Client: The target is an XRE family transcriptional regulator from Dickeya: MQTEEQRRAFGQRLKALRNQQRRTQKDIAARIGVQLSQYNKYESGMHIPPADKLIQLSELFSTTIDHLLRGSHDELAPISNTRLMERFKALAQCLPEEQETVIKLIDAVVVKHRVESAMRPIDQEKDN

The starting binder is an antibody Fv: VH: EVTLKESGPALVKPTQTLTLTCTFSGFSLSTFLVGVGWIRQPPGKALEWLANILWNDKKEYNPSLKNRLTISKDTSKNQVVLTMTNMDPVDTATYYCARTVETTLRVWGQGTMVTVSS VL: DIQMTQSPSSLSASVGDRVTITCLASEDIDDNLAWYQQKPGKAPKLLIYAADTLQSGVPSRFSGSGSGTDYTLTISSLQPEDFATYYCQQSLGLPETFGGGTKVEIK

Folding the sequences together gives this model.
């Protein structure tokens, strides 16, 4: 879905990821092989990058295309832990049965966490 | 409410190792793009950035001091620890920890004064 | 290292005055600039980040502007609680670096 709001949110996520790596727009544009002016349109929300550039950006920022397009929605960041992300990348090469086993384990851990969190107050989103 | 508090010795002798602990509340170091940084300020002088540790355990150090600094975190205790080796009188300063978001130092602790003298 | 040259180093002003503080970076910092206020014996407090974005809870009389290497903090009508030292900081390069500070004193 490519509403103006979603395009601006995408651009803001790109900017945040780039700033976290301490890189300029010029550096990123050169890395993915686009003109600086085109990259600026990605960050301002005027354009969504084509698929090949989304792949390059996801690799450059060590994140998923899903995170780039949809963002993070709760306390569990989609893939903010580098060790965890590498394990998930390795898991993608495993057999479907092995992947399903890990999914069930993740579900069990997440359910346990939600039950324990319901017994304590959870921080609300703040301007931090 | 986000708060941070620095703790450690007020007096250190030259060549000794300084260990500072930042204990924080109101946020988690597991949160995306969040980190804790350390900054110092010698009496009457400008601020100097020392180190940062991020939610994904990425560690960043001031290049001029990287051989002397070690930063670590204990997410379960809401603590970040900074160790600085081979202390010298020029390292006398107030040391601050601060919550960072997207590299910006959003909320600062009160600071702890560390004096380095014989 | 990216050097941040802040000017003036001090100024005297009266309540109600418009105050302007300038920060020059030794290279383009791509709006990765923050402004802090520090009162004696206290920790710095964030005023503005990303060059022009006001931190939550900071009065609207504070504003930031600039781009590239040249950045400005403006206080449109100085209040008694605004007498403090102000610092700029870049966060593009490692190490992150601060300006030398501007002490704003009562006239």
């Amino acid at each position: 879905m490519q509403t103006e709001e979603q395009r601006r949110a995408f651009g803001q996520r790109l900017k945040a990821l780039r700033n976290q790596q301490r890189r300029t727009q010029k550096d990123i544009a050169a890395r993915i092989g686009v003109q600086l002016s085109q990259y600026n349109k990605y960050e301002s929300g005027m354009h969504i990058p084509p698929a090949d550039k989304l792949i390059q950006l996801s690799e450059l920022f060590s994140t998923t295309i899903d995170h780039l397009l949809r963002g993070s929605h709760d306390e569990l960041a989609p893939i903010s832990n580098t060790r965890l992300m590498e394990r998930f990348k390795a898991l993608a090469q495993c057999l479907p049965e092995e992947q399903e086993t890990v999914i069930k384990l993740i579900d069990a851990v997440v359910v346990k966490h939600r039950v324990e969190s319901a017994m304590r107050p959870i921080d609300q989103e703040k301007d931090n | 409410e986000v708060t941070l508090k620095e703790s450690g010795p007020a007096l250190v002798k030259p060549t000794q190792t300084l260990t500072l602990t930042c204990t924080f509340s109101g946020f988690s170091l597991s949160t995306f793009l969040v980190g804790v940084g350390w900054i110092r300020q010698p009496p009457g002088k400008a601020l100097e950035w020392l180190a940062n540790i991020l939610w994904n355990d990425k560690k960043e150090y001031n290049p001029s001091l990287k051989n002397r600094l070690t930063i670590s975190k204990d997410t379960s205790k809401n603590q970040v620890v900074l160790t600085m080796t081979n202390m010298d009188p020029v390292d006398t300063a107030t040391y601050y920890c601060a919550r960072t978001v997207e590299t910006t130092l959003r909320v600062w602790g009160q600071g702890t004064m560390v004096t380095v003298s014989s | 290292d990216i050097q941040m040259t802040q000017s003036p180093s001090s100024l005297s002003a009266s309540v109600g005055d418009r105050v302007t503080i300038t920060c020059l970076a030794s290279e383009d910092i791509d709006d990765n600039l923050a402004w802090y206020q520090q009162k004696p014996g206290k920790a710095p407090k964030l005023l503005i980040y990303a060059a022009d974005t006001l931190q939550s809870g900071v009065p609207s009389r504070f504003s930031g502007s600039g781009s590239g290497t040249d950045y400005t903090l403006t206080i449109s009508s100085l209040q008694p609680e605004d007498f403090a030292t102000y610092y700029c900081q870049q966060s593009l390069g490692l190490p992150e670096t601060f300006g030398g500070g501007t002490k704003v004193e009562i006239k």

Where do they meet?

Consultant: Mainly along a target helix and loop spanning Ala16 to Thr24. The heavy chain (HC) surrounds Gln20, the light chain (LC) reaches Arg18, and both converge on Arg22. Binder residues carry HC or LC, unmarked residues are the target's, and numbering is sequential along each chain. All structures and binding outcomes here come from computation, not measurement.

Client: HC Glu60 forms a salt bridge with Arg22, while LC Ser56 has no stable contact. What about HC p.Glu60Arg with LC p.Ser56Gly?

Consultant: Predicted affinity is lower than for the parent, meaning the best design so far. No reliable pose emerges. Placing a positive charge beside Arg22 is the likely cost, though the mutations are not separated.

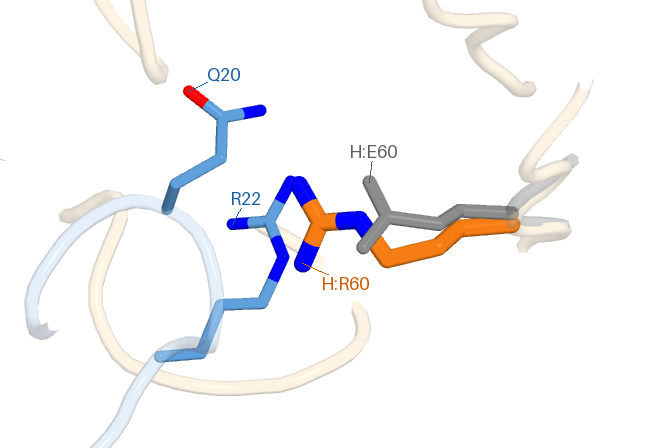
HC p.Glu60Arg near Gln20 and Arg22, overlaid on the parent's pose, with the old side chain gray, the new orange and target residues blue. The close-ups each come from a single predicted structure, whose polar contacts are dashed; the text counts only contacts that most of the models share.

Client: LC Leu92 rests against Arg22, Arg23 and Thr24. How does LC p.Leu92Tyr fare?

Consultant: It is computed to be unfavorable. Its placement is uncertain, but the larger, rigid ring may fit this loop poorly.

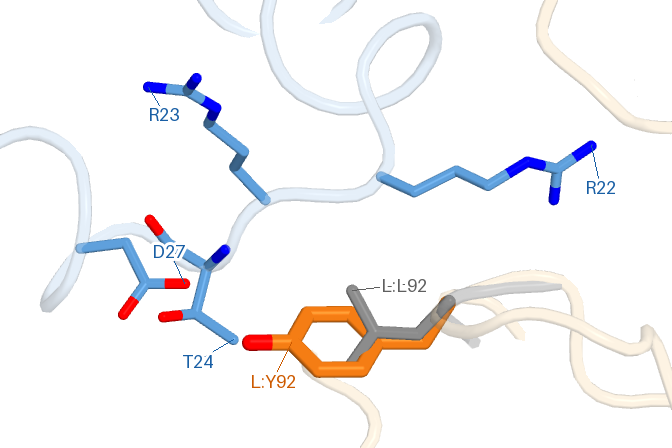
LC p.Leu92Tyr on the parent's pose, beside Arg22, Arg23 and Thr24.

Client: And HC p.Gly26Leu with LC p.Leu94Arg? The glycine has no steady partner, and LC Leu94 lies against Arg22.

Consultant: Predicted affinity falls, with no dependable pose. The new arginine could repel Arg22, although losing a flexible glycine may also matter.

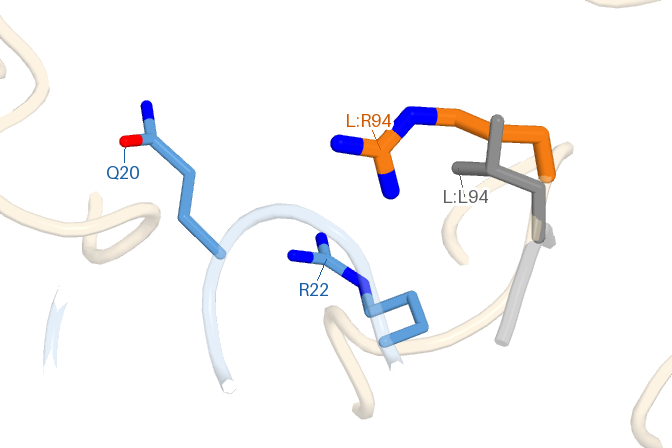
LC p.Leu94Arg with Gln20 and Arg22.

Client: LC Asp30 makes a salt bridge to Arg18, and HC Arg99 has no regular contact. What of HC p.Arg99Glu plus LC p.Asp30Asn?

Consultant: The pair is computed to be unfavorable, so the starting design remains the parent. The geometry is unresolved, but neutral asparagine cannot keep a salt bridge, and the charge reversal might disturb the HC loop.

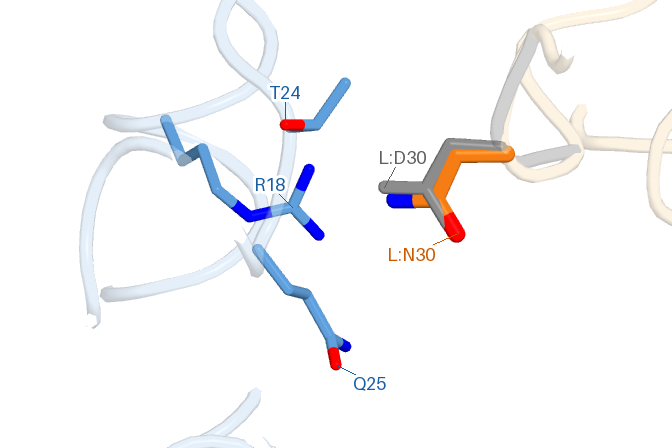
LC p.Asp30Asn on the parent's pose, near Arg18, Thr24 and Gln25.

Client: LC Asn32 only grazes Asn19. What does LC p.Asn32Phe do?

Consultant: Predicted affinity is higher, and this candidate becomes the parent. The ring lies against Asn19, Arg22 and Arg23, probably covering surface that asparagine leaves open. As the pose shifts, HC Glu102 gains hydrogen bonds to Asn19 and Gln20, while LC Leu92 leaves both arginines.

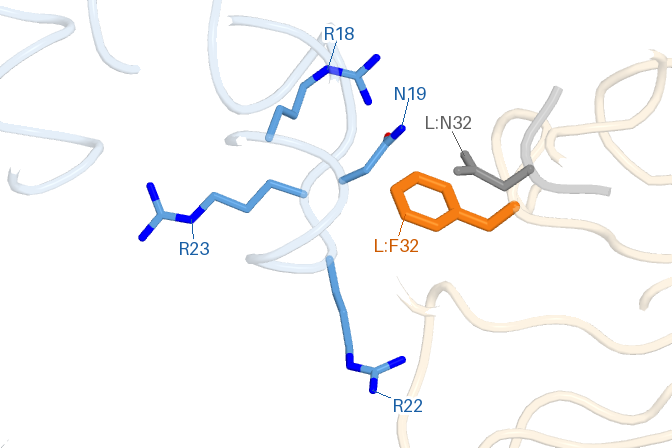
LC p.Asn32Phe among Arg18, Asn19, Arg22 and Arg23.

Client: With that ring against Asn19, Arg22 and Arg23, what follows from LC p.Phe32Trp?

Consultant: Much lower predicted affinity, and no trustworthy pose. The space seems to accommodate a single ring better than tryptophan's fused pair.

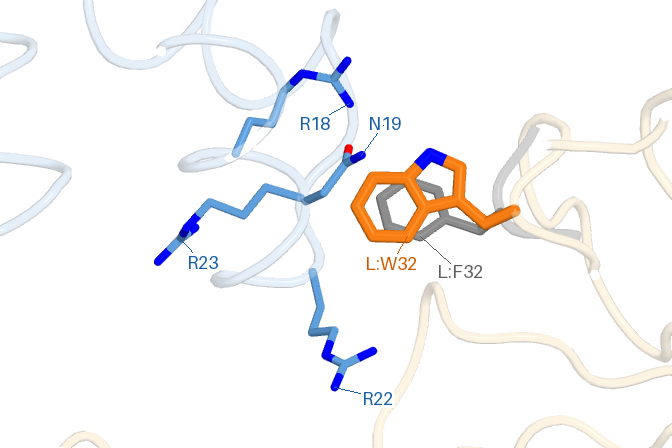
LC p.Phe32Trp among Arg18, Asn19, Arg22 and Arg23.

Client: HC Thr103 now touches Arg22. How about HC p.Thr103Tyr?

Consultant: That is computed to be unfavorable. In a shifted pose, tyrosine contacts Asn19, Gln20 and Arg22 and hydrogen bonds to the Gln20 backbone. These added contacts do not explain the decline.

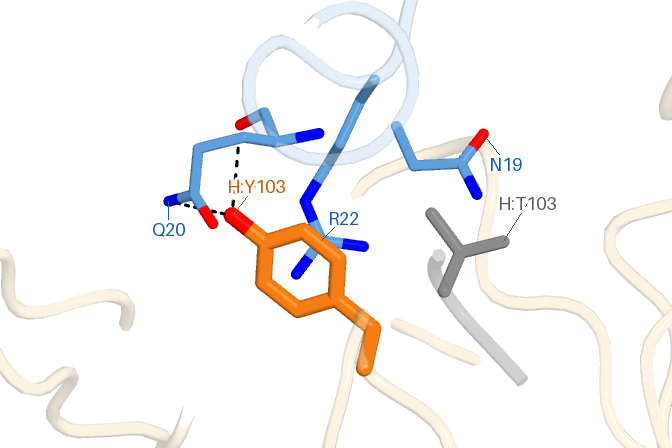
HC p.Thr103Tyr with Asn19, Gln20 and Arg22.

Client: HC Glu102 touches Ala16 and hydrogen bonds to Asn19 and Gln20. LC Asp30 pairs with Arg18, touches Thr24 and bonds to the Gln25 backbone. What about HC p.Glu102Gln with LC p.Asp30Glu?

Consultant: Together they are computed to be favorable, and both carry forward. The pose adjusts, and LC Glu30 keeps the old contacts while adding packing against Gln25 and a hydrogen bond to the Lys26 backbone. HC Gln102 loses the Asn19 bond, and LC Asp31 gains a salt bridge to Lys15. Glutamate's longer reach may help, but neither mutation can be credited alone.

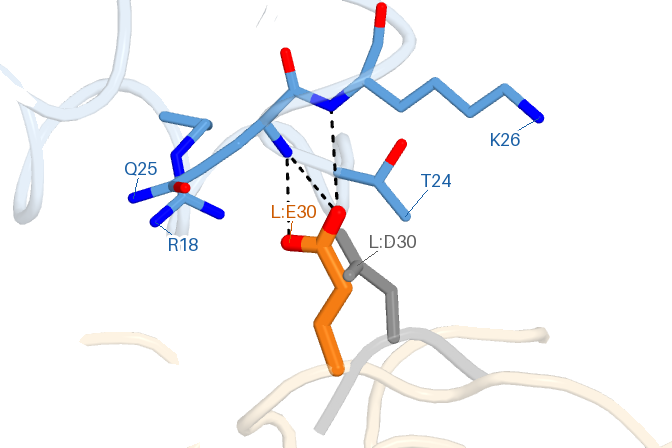
LC p.Asp30Glu with Arg18, Thr24, Gln25 and Lys26.

Client: HC Trp55 leans on Gln20, and HC Asn56 brushes Ser80. What happens with HC p.Trp55Asp and HC p.Asn56Asp?

Consultant: Predicted affinity is far lower. Without a credible pose, I can only infer that two small acids poorly replace the broad aromatic surface beside Gln20.

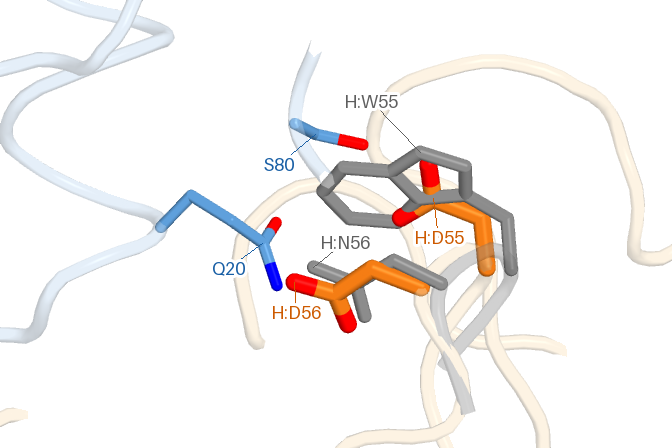
HC p.Trp55Asp and HC p.Asn56Asp on the parent's pose, with Gln20 and Ser80.

Client: HC Leu54 contacts Gln20, and HC Thr103 contacts Arg22. How do HC p.Leu54Phe and HC p.Thr103Val fare?

Consultant: This candidate has higher predicted affinity and takes over as parent. HC Phe54 stays against Gln20. HC Val103 touches both Gln20 and Arg22 and makes a backbone hydrogen bond to Gln20, as HC Gln102 loses its own. Snugger nonpolar packing around Gln20 is a plausible joint effect.

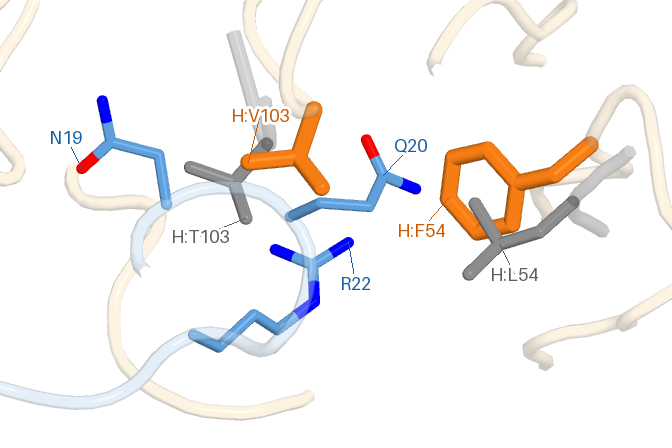
HC p.Thr103Val and HC p.Leu54Phe with Asn19, Gln20 and Arg22.

Client: What about HC p.Leu33Met with LC p.Phe32Leu? HC Leu33 meets Ala16 and Gln20, and LC Phe32 covers Asn19, Arg22 and Arg23.

Consultant: The combination is computed to be strongly unfavorable. Methionine adds Leu17, but LC Leu32 retains only Asn19. The pose moves, separating HC Phe54 from Gln20 and breaking the bond from LC Glu30 to Lys26. Losing the ring against the arginines probably contributes.

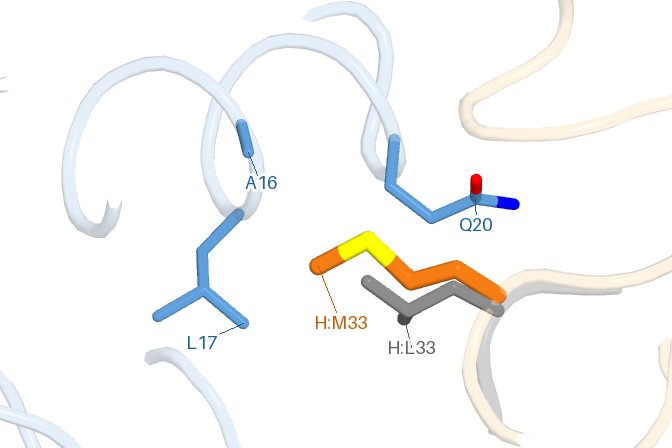
HC p.Leu33Met with Ala16, Leu17 and Gln20, the parent overlaid on the new pose.

Client: HC Val103 sits against Gln20 and Arg22, and LC Leu92 against Thr24. What of HC p.Val103Tyr plus LC p.Leu92Asp?

Consultant: Predicted affinity drops sharply, and the pose is undetermined. Tyrosine may be too bulky, consistent with its earlier result, while aspartate may forfeit nonpolar contact with Thr24.

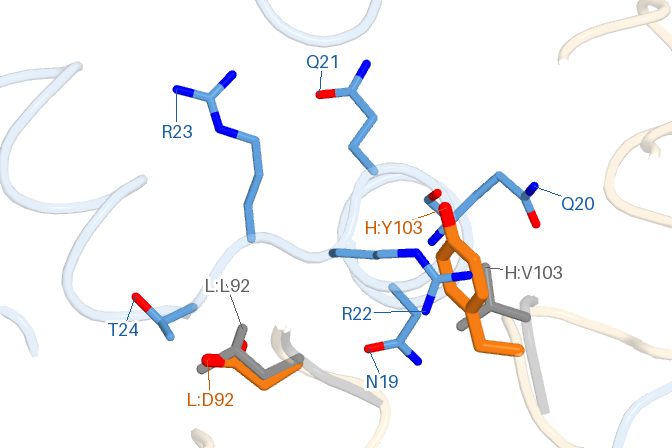
HC p.Val103Tyr and LC p.Leu92Asp on the parent's pose, along Asn19 to Thr24.

Client: And HC p.Trp55Val with LC p.Glu30His? The tryptophan touches Gln20, while the glutamate lies along Thr24 and Gln25 and bonds to the backbone of Gln25 and Lys26.

Consultant: They are computed to be very unfavorable. In the altered pose, valine has no lasting contact, histidine keeps only Thr24, and LC Asp31 loses Lys15. Weakened contacts on both chains probably add up.

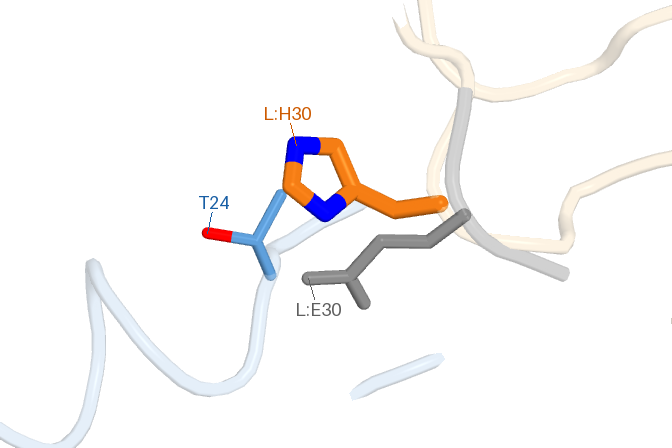
LC p.Glu30His beside Thr24, the parent overlaid on the new pose.

Client: HC Val101 scarcely reaches Asn128, and HC Val103 holds Gln20 and Arg22. What do HC p.Val101Ser and HC p.Val103Asn give?

Consultant: A much lower predicted affinity. Serine hydrogen bonds to Glu125, and asparagine to Arg22 and the Asn19 backbone, but valine's Gln20 contacts disappear. The new bonds may not repay that loss and the cost of stripping water from polar groups.

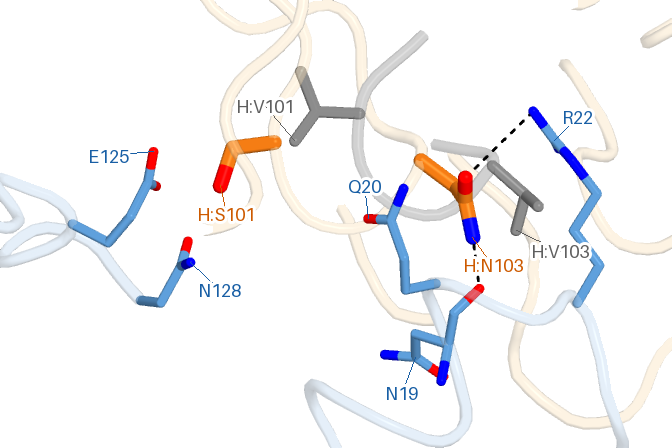
HC p.Val103Asn and HC p.Val101Ser with Asn19, Gln20, Arg22, Glu125 and Asn128.

Client: HC Leu33 still meets Ala16 and Gln20, and LC Phe32 meets Asn19, Arg22 and Arg23. How about HC p.Leu33Ile with LC p.Phe32Trp?

Consultant: This candidate is computed to be highly unfavorable and cannot be placed reliably. Tryptophan alone behaves similarly, so it may account for the loss, leaving isoleucine's effect unknown.

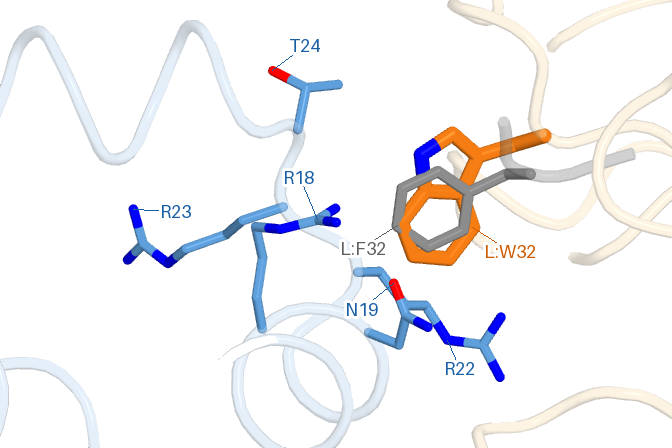
LC p.Phe32Trp with Arg18, Asn19, Arg22, Arg23 and Thr24.

Client: HC Phe54 and HC Trp55 both rest on Gln20. What about HC p.Phe54Leu with HC p.Trp55Thr?

Consultant: Predicted affinity is lower. Leucine hardly reaches Gln20, and threonine finds no consistent partner. The shifted pose lets HC Lys58 bond to the Gln20 backbone, but HC Val103 loses its hydrogen bond. Reduced aromatic cover is the likely cause.

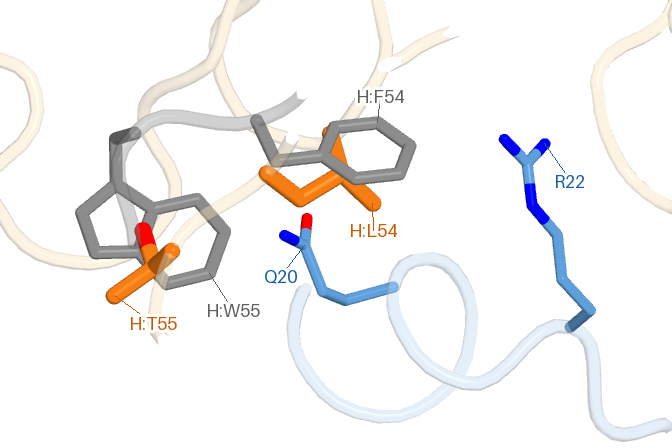
HC p.Phe54Leu and HC p.Trp55Thr with Gln20 and Arg22.

Client: Which design is best overall?

Consultant: The one combining HC p.Leu54Phe, HC p.Glu102Gln, HC p.Thr103Val, LC p.Asp30Glu and LC p.Asn32Phe: VH: EVTLKESGPALVKPTQTLTLTCTFSGFSLSTFLVGVGWIRQPPGKALEWLANIFWNDKKEYNPSLKNRLTISKDTSKNQVVLTMTNMDPVDTATYYCARTVQVTLRVWGQGTMVTVSS VL: DIQMTQSPSSLSASVGDRVTITCLASEDIEDFLAWYQQKPGKAPKLLIYAADTLQSGVPSRFSGSGSGTDYTLTISSLQPEDFATYYCQQSLGLPETFGGGTKVEIK

Its predicted affinity is far higher than the starting design's, with moderate confidence in the modelled interface.

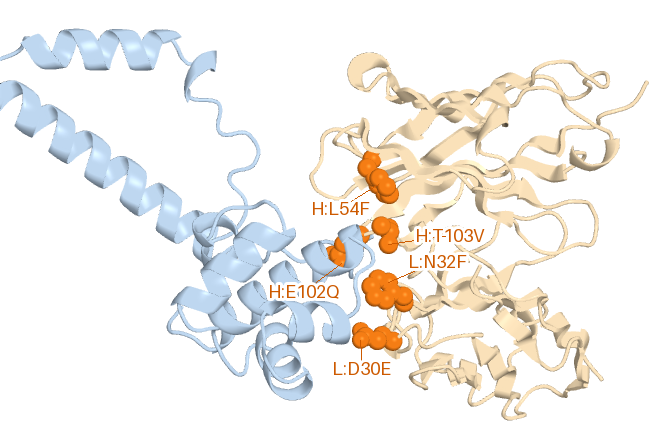
The final complex, with the target pale blue, the binder pale orange and mutated side chains as orange spheres.

Client: So what does this target want from a binder?

Consultant: The predictions favor phenylalanine at LC position 32, against Asn19, Arg22 and Arg23, the only gain traced to a single mutation. Around Gln20 they favor nonpolar cover from HC Leu33, aromatic HC Phe54 and HC Trp55, and compact HC Val103, with neutral HC Gln102 nearby. Acids suit the basic surface: HC Glu60 and LC Glu96 pair with Arg22, LC Asp31 with Lys15, and LC Asp28 with Lys26, while LC Glu30 reaches the backbone of Gln25 and Lys26. LC Leu92 and LC Leu94 supply packing at Thr24 and Arg22.

They argue against tryptophan at LC position 32 and tyrosine at LC position 92 or HC position 103. Less directly, paired mutations warn against positive charges near Arg22, removing the acid at LC position 30, and shrinking HC Trp55. Extra hydrogen bonds alone do not ensure higher predicted affinity.